Interviewer: An exposed leucine sits between two aspartates on a strand of our target, the peptidase propeptide and YPEB domain-containing protein from Bacillales.

The target sequence is: MVNPTYSQRITIEQAMQIASKQIPGEVIHVDLDMDNGLLVYEVFISTAEGGVFEVDINVKTGVIEDIDQESSMFFNT

The starting minibinder is: SNAELRRNARDFIDTAQEAVPYIRELAKVMPKIARGLIQSFKDLLRKFARMVEDPTELLDLIAQLDAIEAGIQ

In silico complex, binder last:
Amino acid sequence: MVNPTYSQRITIEQAMQIASKQIPGEVIHVDLDMDNGLLVYEVFISTAEGGVFEVDINVKTGVIEDIDQESSMFFNT
Amino acid sequence: SNAELRRNARDFIDTAQEAVPYIRELAKVMPKIARGLIQSFKDLLRKFARMVEDPTELLDLIAQLDAIEAGIQ
């Protein structure tokens, strides 16, 4: 398979893999967002401990831009 | 500015076009995740479609995502 780095963005599957290596758990949701001209995949991972983490991955580079733990109120409503 | 808006819209359109085949494959393997992602892509496409002079490409992408989503249901 040819993977030309100049014309291709990180795939959704690659983003999920990158996020899962960082935060072991189950991917339960993926969003696309644009912040200040930067496209990020927001990968939400549910851990065995019951926490949910959001891992923001740069669509163009695969760099993890941010990791946040989501509050439990997503799951209380 | 309009120039910044057009640059951001073009970058997003290119990203969305490249993502469609991966979303189609994701829909086969992880349909719940694919459905959510399709919704966020469509929301952004609609936002840009309201802001540009010619939304044809954006509306076409929405139609393609609708077709993928319909195949999940």

How do they meet?

Designer: Two binder helices cover that leucine, Leu32. The first also reaches the target's Arg9 and Lys60, while the second follows the strand from Val27 to Met34. All structures and outcomes here are computed predictions, untested by experiment.

Interviewer: Is the I33T mutant predicted to be the better binder?

Designer: No, predicted worse. Binder Ile33, in the second helix, rests against target Val27, Ile28 and Val30. Smaller, polar threonine probably suits that greasy patch less, though the mutant has no reliable pose to inspect.

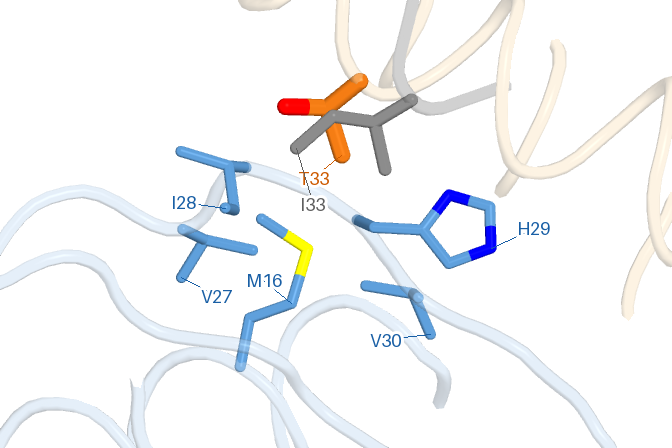
I33T near target Val27, Ile28 and Val30, with the old side chain gray, the new one orange and target residues blue. Dashes in these pictures mark polar contacts in a single prediction; the text goes by what most predictions agree on, which may be fewer bonds.

Interviewer: Does I33Q strengthen the binder's hold?

Designer: No, predicted binding gets weaker, and the placement is again uncertain. Glutamine is longer than threonine but also polar, suggesting this patch needs a hydrophobic partner.

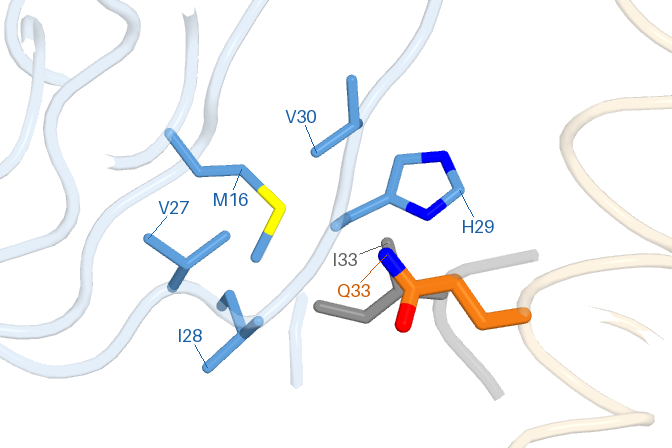
I33Q beside target Val27, Ile28 and Val30.

Interviewer: What's the verdict on G36I?

Designer: Unfavorable, with far weaker predicted binding. Binder Gly36 skims target His29, Val30 and Asp31. The mutant cannot be placed confidently, but a branched side chain probably lacks room between helix and strand.

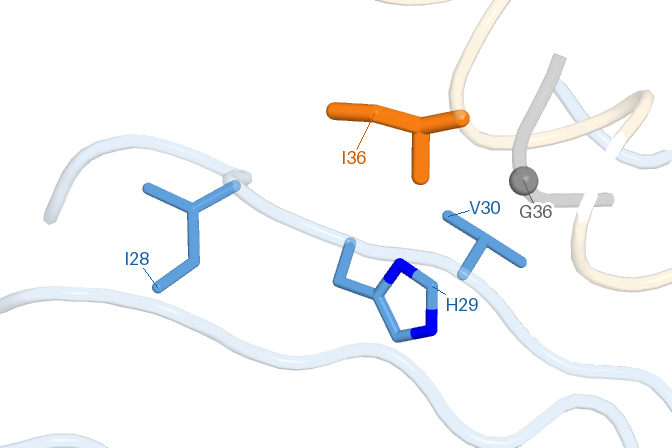
G36I beside target Ile28, His29 and Val30.

Interviewer: Up, down or flat: how does S40H affect binding?

Designer: Down, in the prediction. Binder Ser40 lies against target Asp31 and hydrogen-bonds to the backbone of Leu32. Histidine gives no trustworthy pose, and its ring may be too large for that close approach.

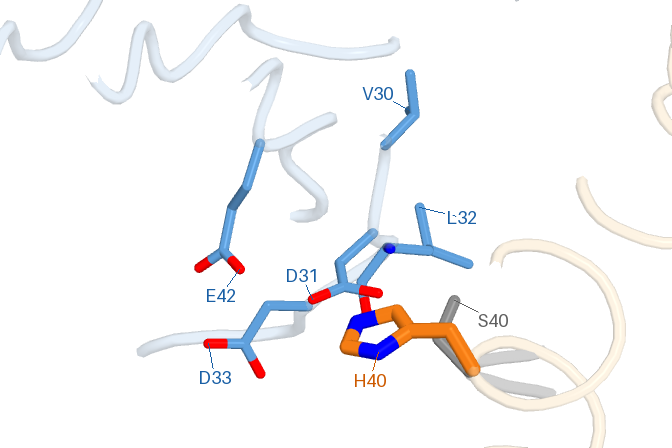
S40H laid onto the earlier design's pose, near target Asp31, Leu32 and Asp33.

Interviewer: Is S40I expected to bind better?

Designer: No, it is predicted far worse, with its position unresolved. Isoleucine adds bulk and has no hydroxyl to offer the target backbone, and either could matter.

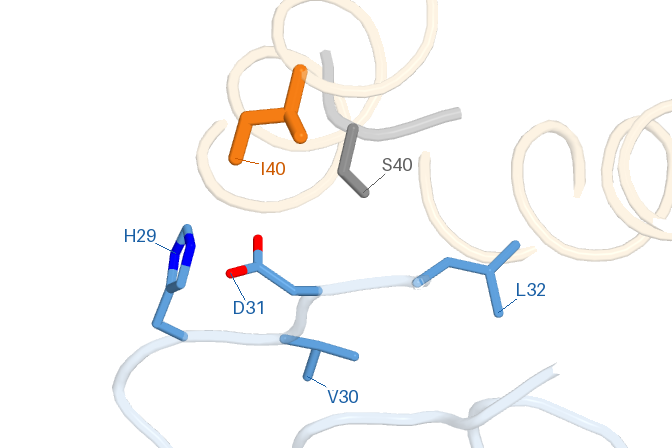
S40I beside target Val30, Asp31 and Leu32.

Interviewer: Does F41T tighten the hold?

Designer: Yes, predicted binding strengthens greatly, and this mutant replaces the start as the running best. Binder Phe41, in the second helix, presses on target Leu32, whereas threonine only grazes it. Binder Leu37 now meets Leu32, and binder Leu44 leaves it. Removing the ring may let the helix settle more comfortably.

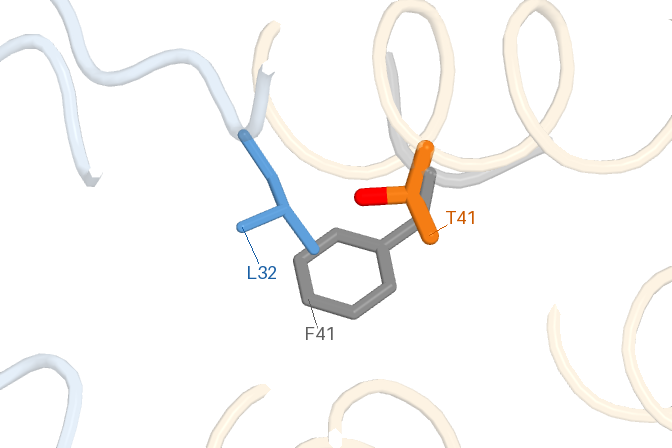
F41T beside target Leu32.

Interviewer: With Thr41 carried forward, how does M30W fare?

Designer: Unfavorably, with much weaker computed binding. Both side chains reach from the binder's loop to target Met16. Binder Thr15 gains target Val59, while binder Ile23 loses target Ile12. The bulky ring may shift the binder, but these contacts hardly explain so large a drop.

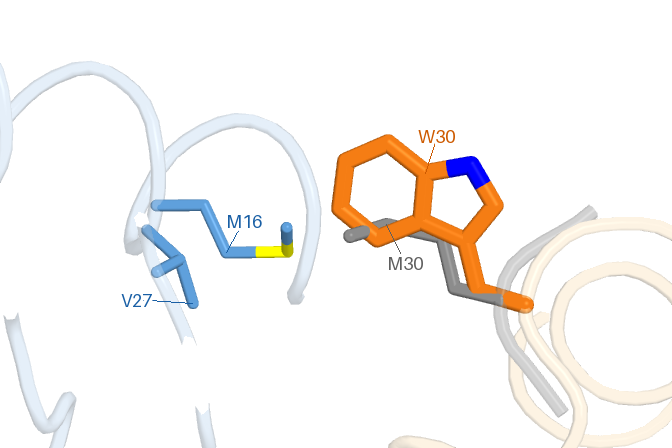
M30W near target Met16 and Val27.

Interviewer: Up, down or flat for L26K?

Designer: Down, as modelled. Binder Leu26, in the first helix, brushes target Ile12 and Met16, while lysine forms a salt bridge with target Glu13. However, binder Asp11 loses its bridge to target Arg9, binder Glu18 stops resting on that arginine, and binder Ile23 leaves target Ile12. The losses apparently outweigh the new charge pair.

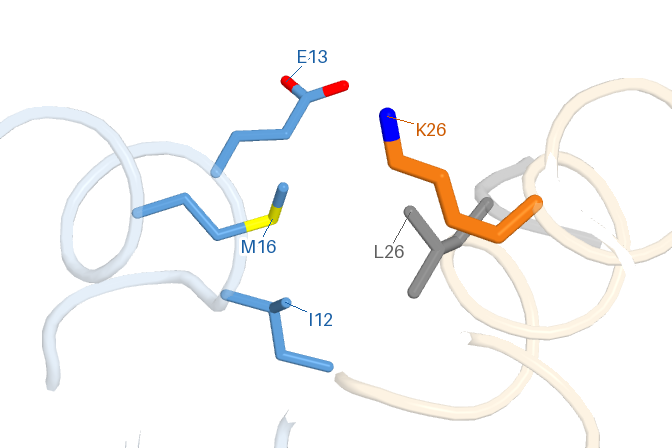
L26K near target Ile12, Glu13 and Met16.

Interviewer: Is A16V predicted to make a better binder?

Designer: Yes, predicted better, and it becomes the running best. Binder Ala16, in the first helix, has no consistent target contact. Valine just reaches target Leu32, although binder Ile23 slips back from target Ile12. The extra carbons may fill a small gap.

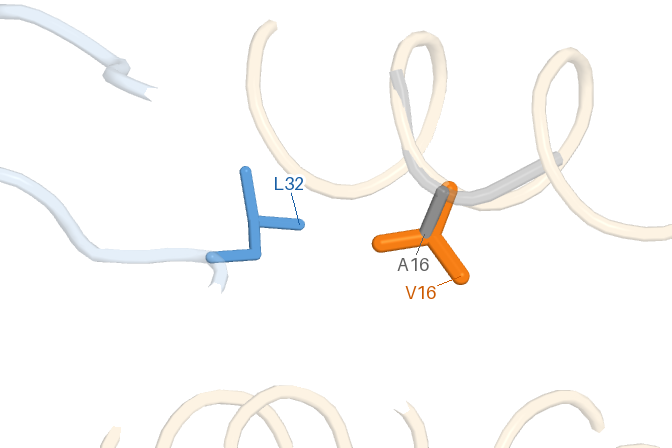
A16V beside target Leu32.

Interviewer: With Val16 and Thr41 in place, does I23K strengthen binding?

Designer: No, predicted binding gets far weaker, without a dependable pose. Binder Ile23 now only brushes target Ile12, so that contact explains little. Lysine might bury a charge or disturb the binder's own core.

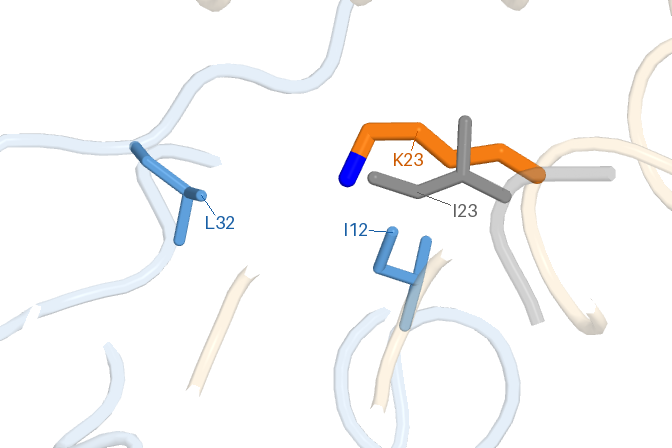
I23K near target Ile12 and Leu32.

Interviewer: What's the verdict on S40W?

Designer: Strongly unfavorable for predicted binding. Binder Ser40 now hydrogen-bonds to both target Asp31 and the Leu32 backbone, whereas tryptophan finds no lasting contact. Binder Leu37 also loses target Val30, and binder Leu44 loses target Asp33. All three larger replacements fare worse, suggesting a tight space suited to serine.

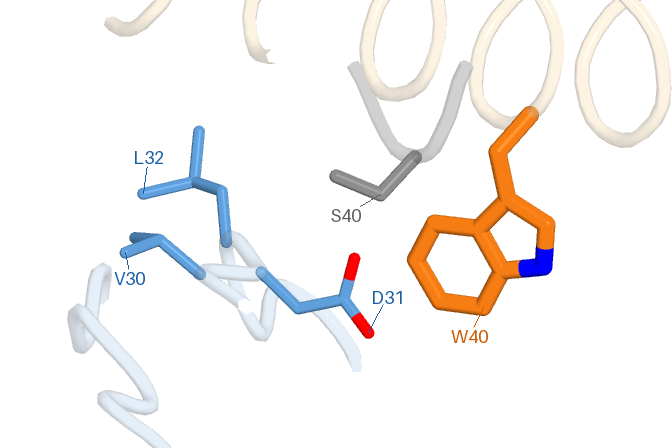
S40W beside target Val30, Asp31 and Leu32.

Interviewer: Does T15W send binding up, down or neither?

Designer: Flat, by prediction, so binder Thr15 stays. It hydrogen-bonds to target Arg9 and lies against Arg9 and Leu39. Tryptophan keeps that packing, adds target Leu32 and Tyr41, and hydrogen-bonds to Tyr41 instead. Binder Glu18 and Tyr22 lose packing against target Arg9 and Thr11 respectively, perhaps cancelling the gain.

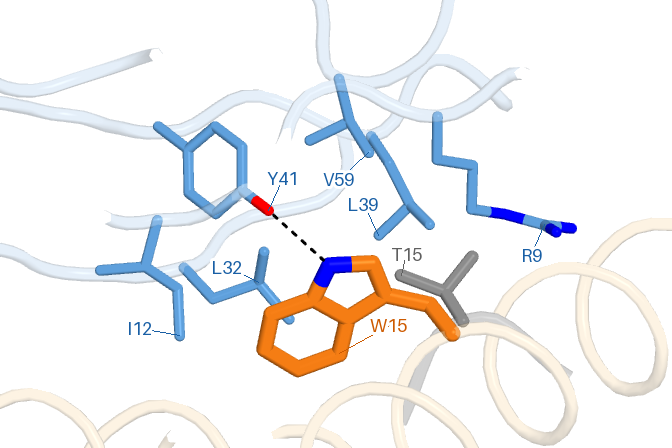
T15W among target Arg9, Leu32, Leu39 and Tyr41.

Interviewer: Is the Y22Q mutant the better binder?

Designer: Yes, predicted better, making it the running best. Binder Tyr22, in the first helix, leans on target Thr11. Glutamine touches both Thr11 and Ile12 and hydrogen-bonds to the Ile12 backbone. Its flexible amide plausibly anchors the binder at the start of that target helix.

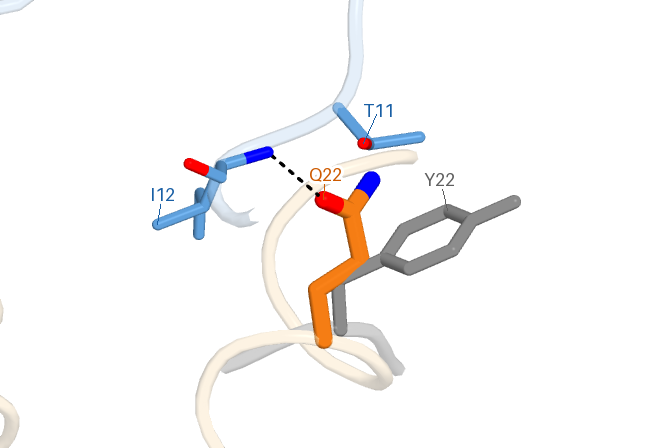
Y22Q beside target Thr11 and Ile12.

Interviewer: Keeping Gln22 too, does L37K strengthen the grip?

Designer: No, modelled binding weakens sharply. Binder Leu37 nestles among target Ile12, Val30, Asp31 and Leu32, with a hydrogen bond between its backbone and that of Val30. Lysine leaves the pose uncertain, probably because a charge is costly in this largely hydrophobic spot.

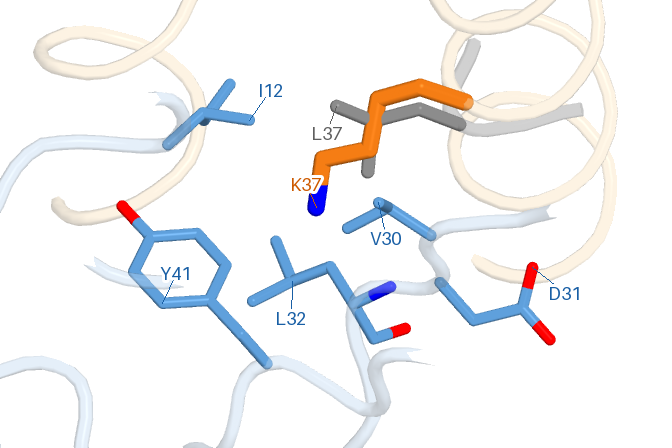
L37K among target Ile12, Val30, Asp31 and Leu32.

Interviewer: And the verdict on V16L?

Designer: Unfavorable, with weaker predicted binding. Leucine sits more fully against target Leu32 than valine does. Binder Phe12 gains target Met34 and binder Leu44 gains Leu32, but binder Leu37 loses Leu32 and binder Ser40 loses its hydrogen bond to target Asp31. Alanine seems too small here, and leucine too large.

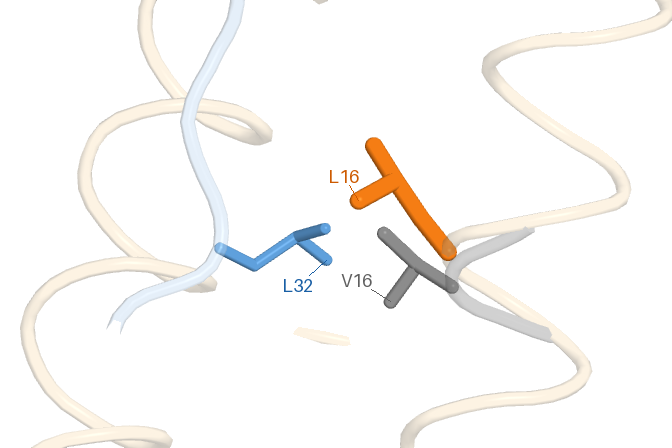
V16L beside target Leu32.

Interviewer: Up, down or flat with D14L?

Designer: Flat, as computed, so binder Asp14 stays. Either side chain only grazes target Arg9, suggesting a peripheral position. Binder Leu44 picks up target Leu32 without evident benefit.

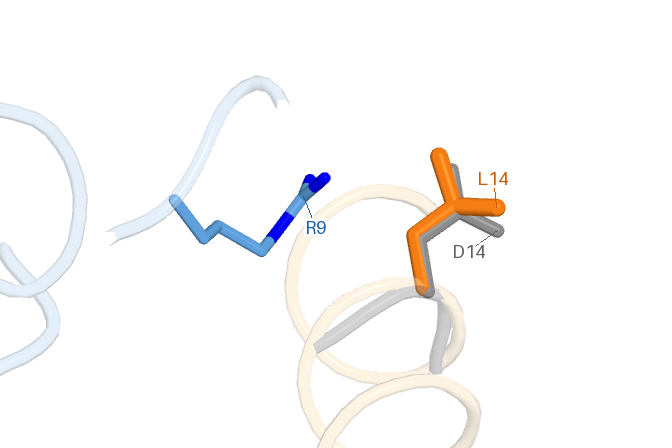
D14L near target Arg9.

Interviewer: Is N8L predicted to bind better?

Designer: No, predicted comparable, and it is not kept. Binder Asn8, early in the first helix, touches target Met34, while leucine touches Gly37 in a target loop. It looks like an even trade.

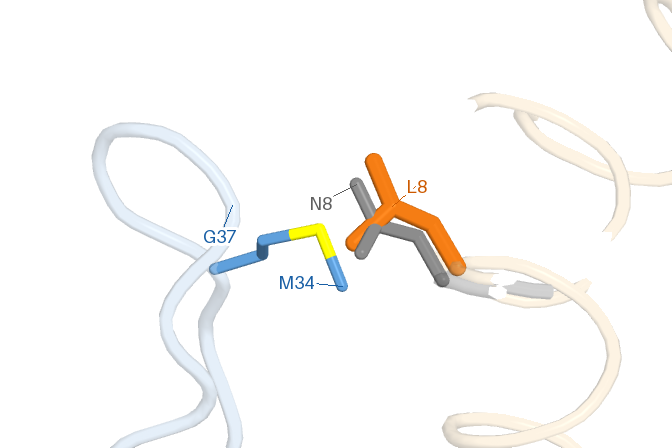
N8L near target Met34 and Gly37.

Interviewer: Does D11E strengthen the hold?

Designer: No, predicted binding stays roughly where it is, and binder Asp11 remains. Aspartate forms salt bridges with target Arg9 and Lys60. The longer glutamate bridges only to Lys60 but also lies against it, which may compensate.

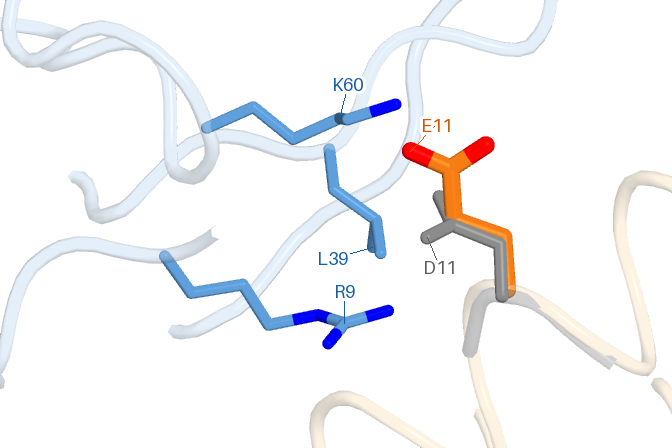
D11E near target Arg9, Leu39 and Lys60.

Interviewer: What's the verdict on Q22I?

Designer: Unfavorable, with far weaker predicted binding. Isoleucine still touches target Thr11 and Ile12 but loses the backbone hydrogen bond. Binder Asp14 gains a salt bridge to target Arg9 and binder Ile23 regains Ile12, without rescuing it. Tyrosine also lacks that hydrogen bond, which supports it as glutamine's advantage.

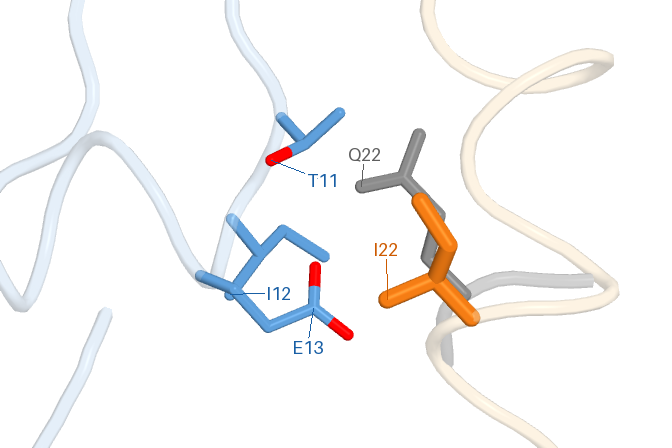
Q22I beside target Thr11, Ile12 and Glu13.

Interviewer: Which design is best overall?

Designer: The one carrying F41T, A16V and Y22Q. It is predicted to bind far better than the start, with a confidently modelled interface.

Its sequence is: SNAELRRNARDFIDTVQEAVPQIRELAKVMPKIARGLIQSTKDLLRKFARMVEDPTELLDLIAQLDAIEAGIQ

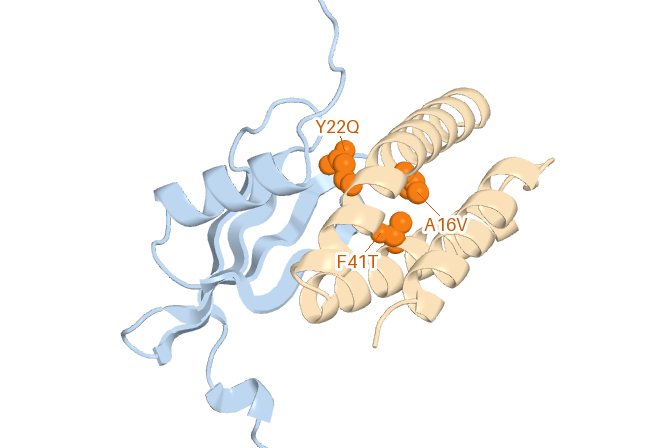
The final complex, with the target pale blue, the binder pale orange and the side chains changed by A16V, Y22Q and F41T as orange spheres.

Interviewer: What does this target want from a binder?

Designer: The predictions favor hydrophobic side chains along its strand: binder Ile33 over target Val27, Ile28 and Val30, and binder Leu37 between target Ile12 and Leu32. Binder Phe12 covers target Leu32 and Leu39, and binder Leu44 and Phe48 cover target Met34, though no edit probes those three.

Where the binder comes close, they favor modest size: Gly36, Ser40, Thr41 and Val16. They also favor polar groups that reach the target backbone, from binder Ser40 and Gln22, while acidic binder residues 11 and 18 pair with the target's Arg9 and Lys60 patch.

On the binder, they argue against polar residues at 33, lysine at 23, 26 or 37, isoleucine at 22, and bulky replacements at 16, 30, 36, 40 or 41. Around target Leu32, a comfortable fit appears to matter more than added contact.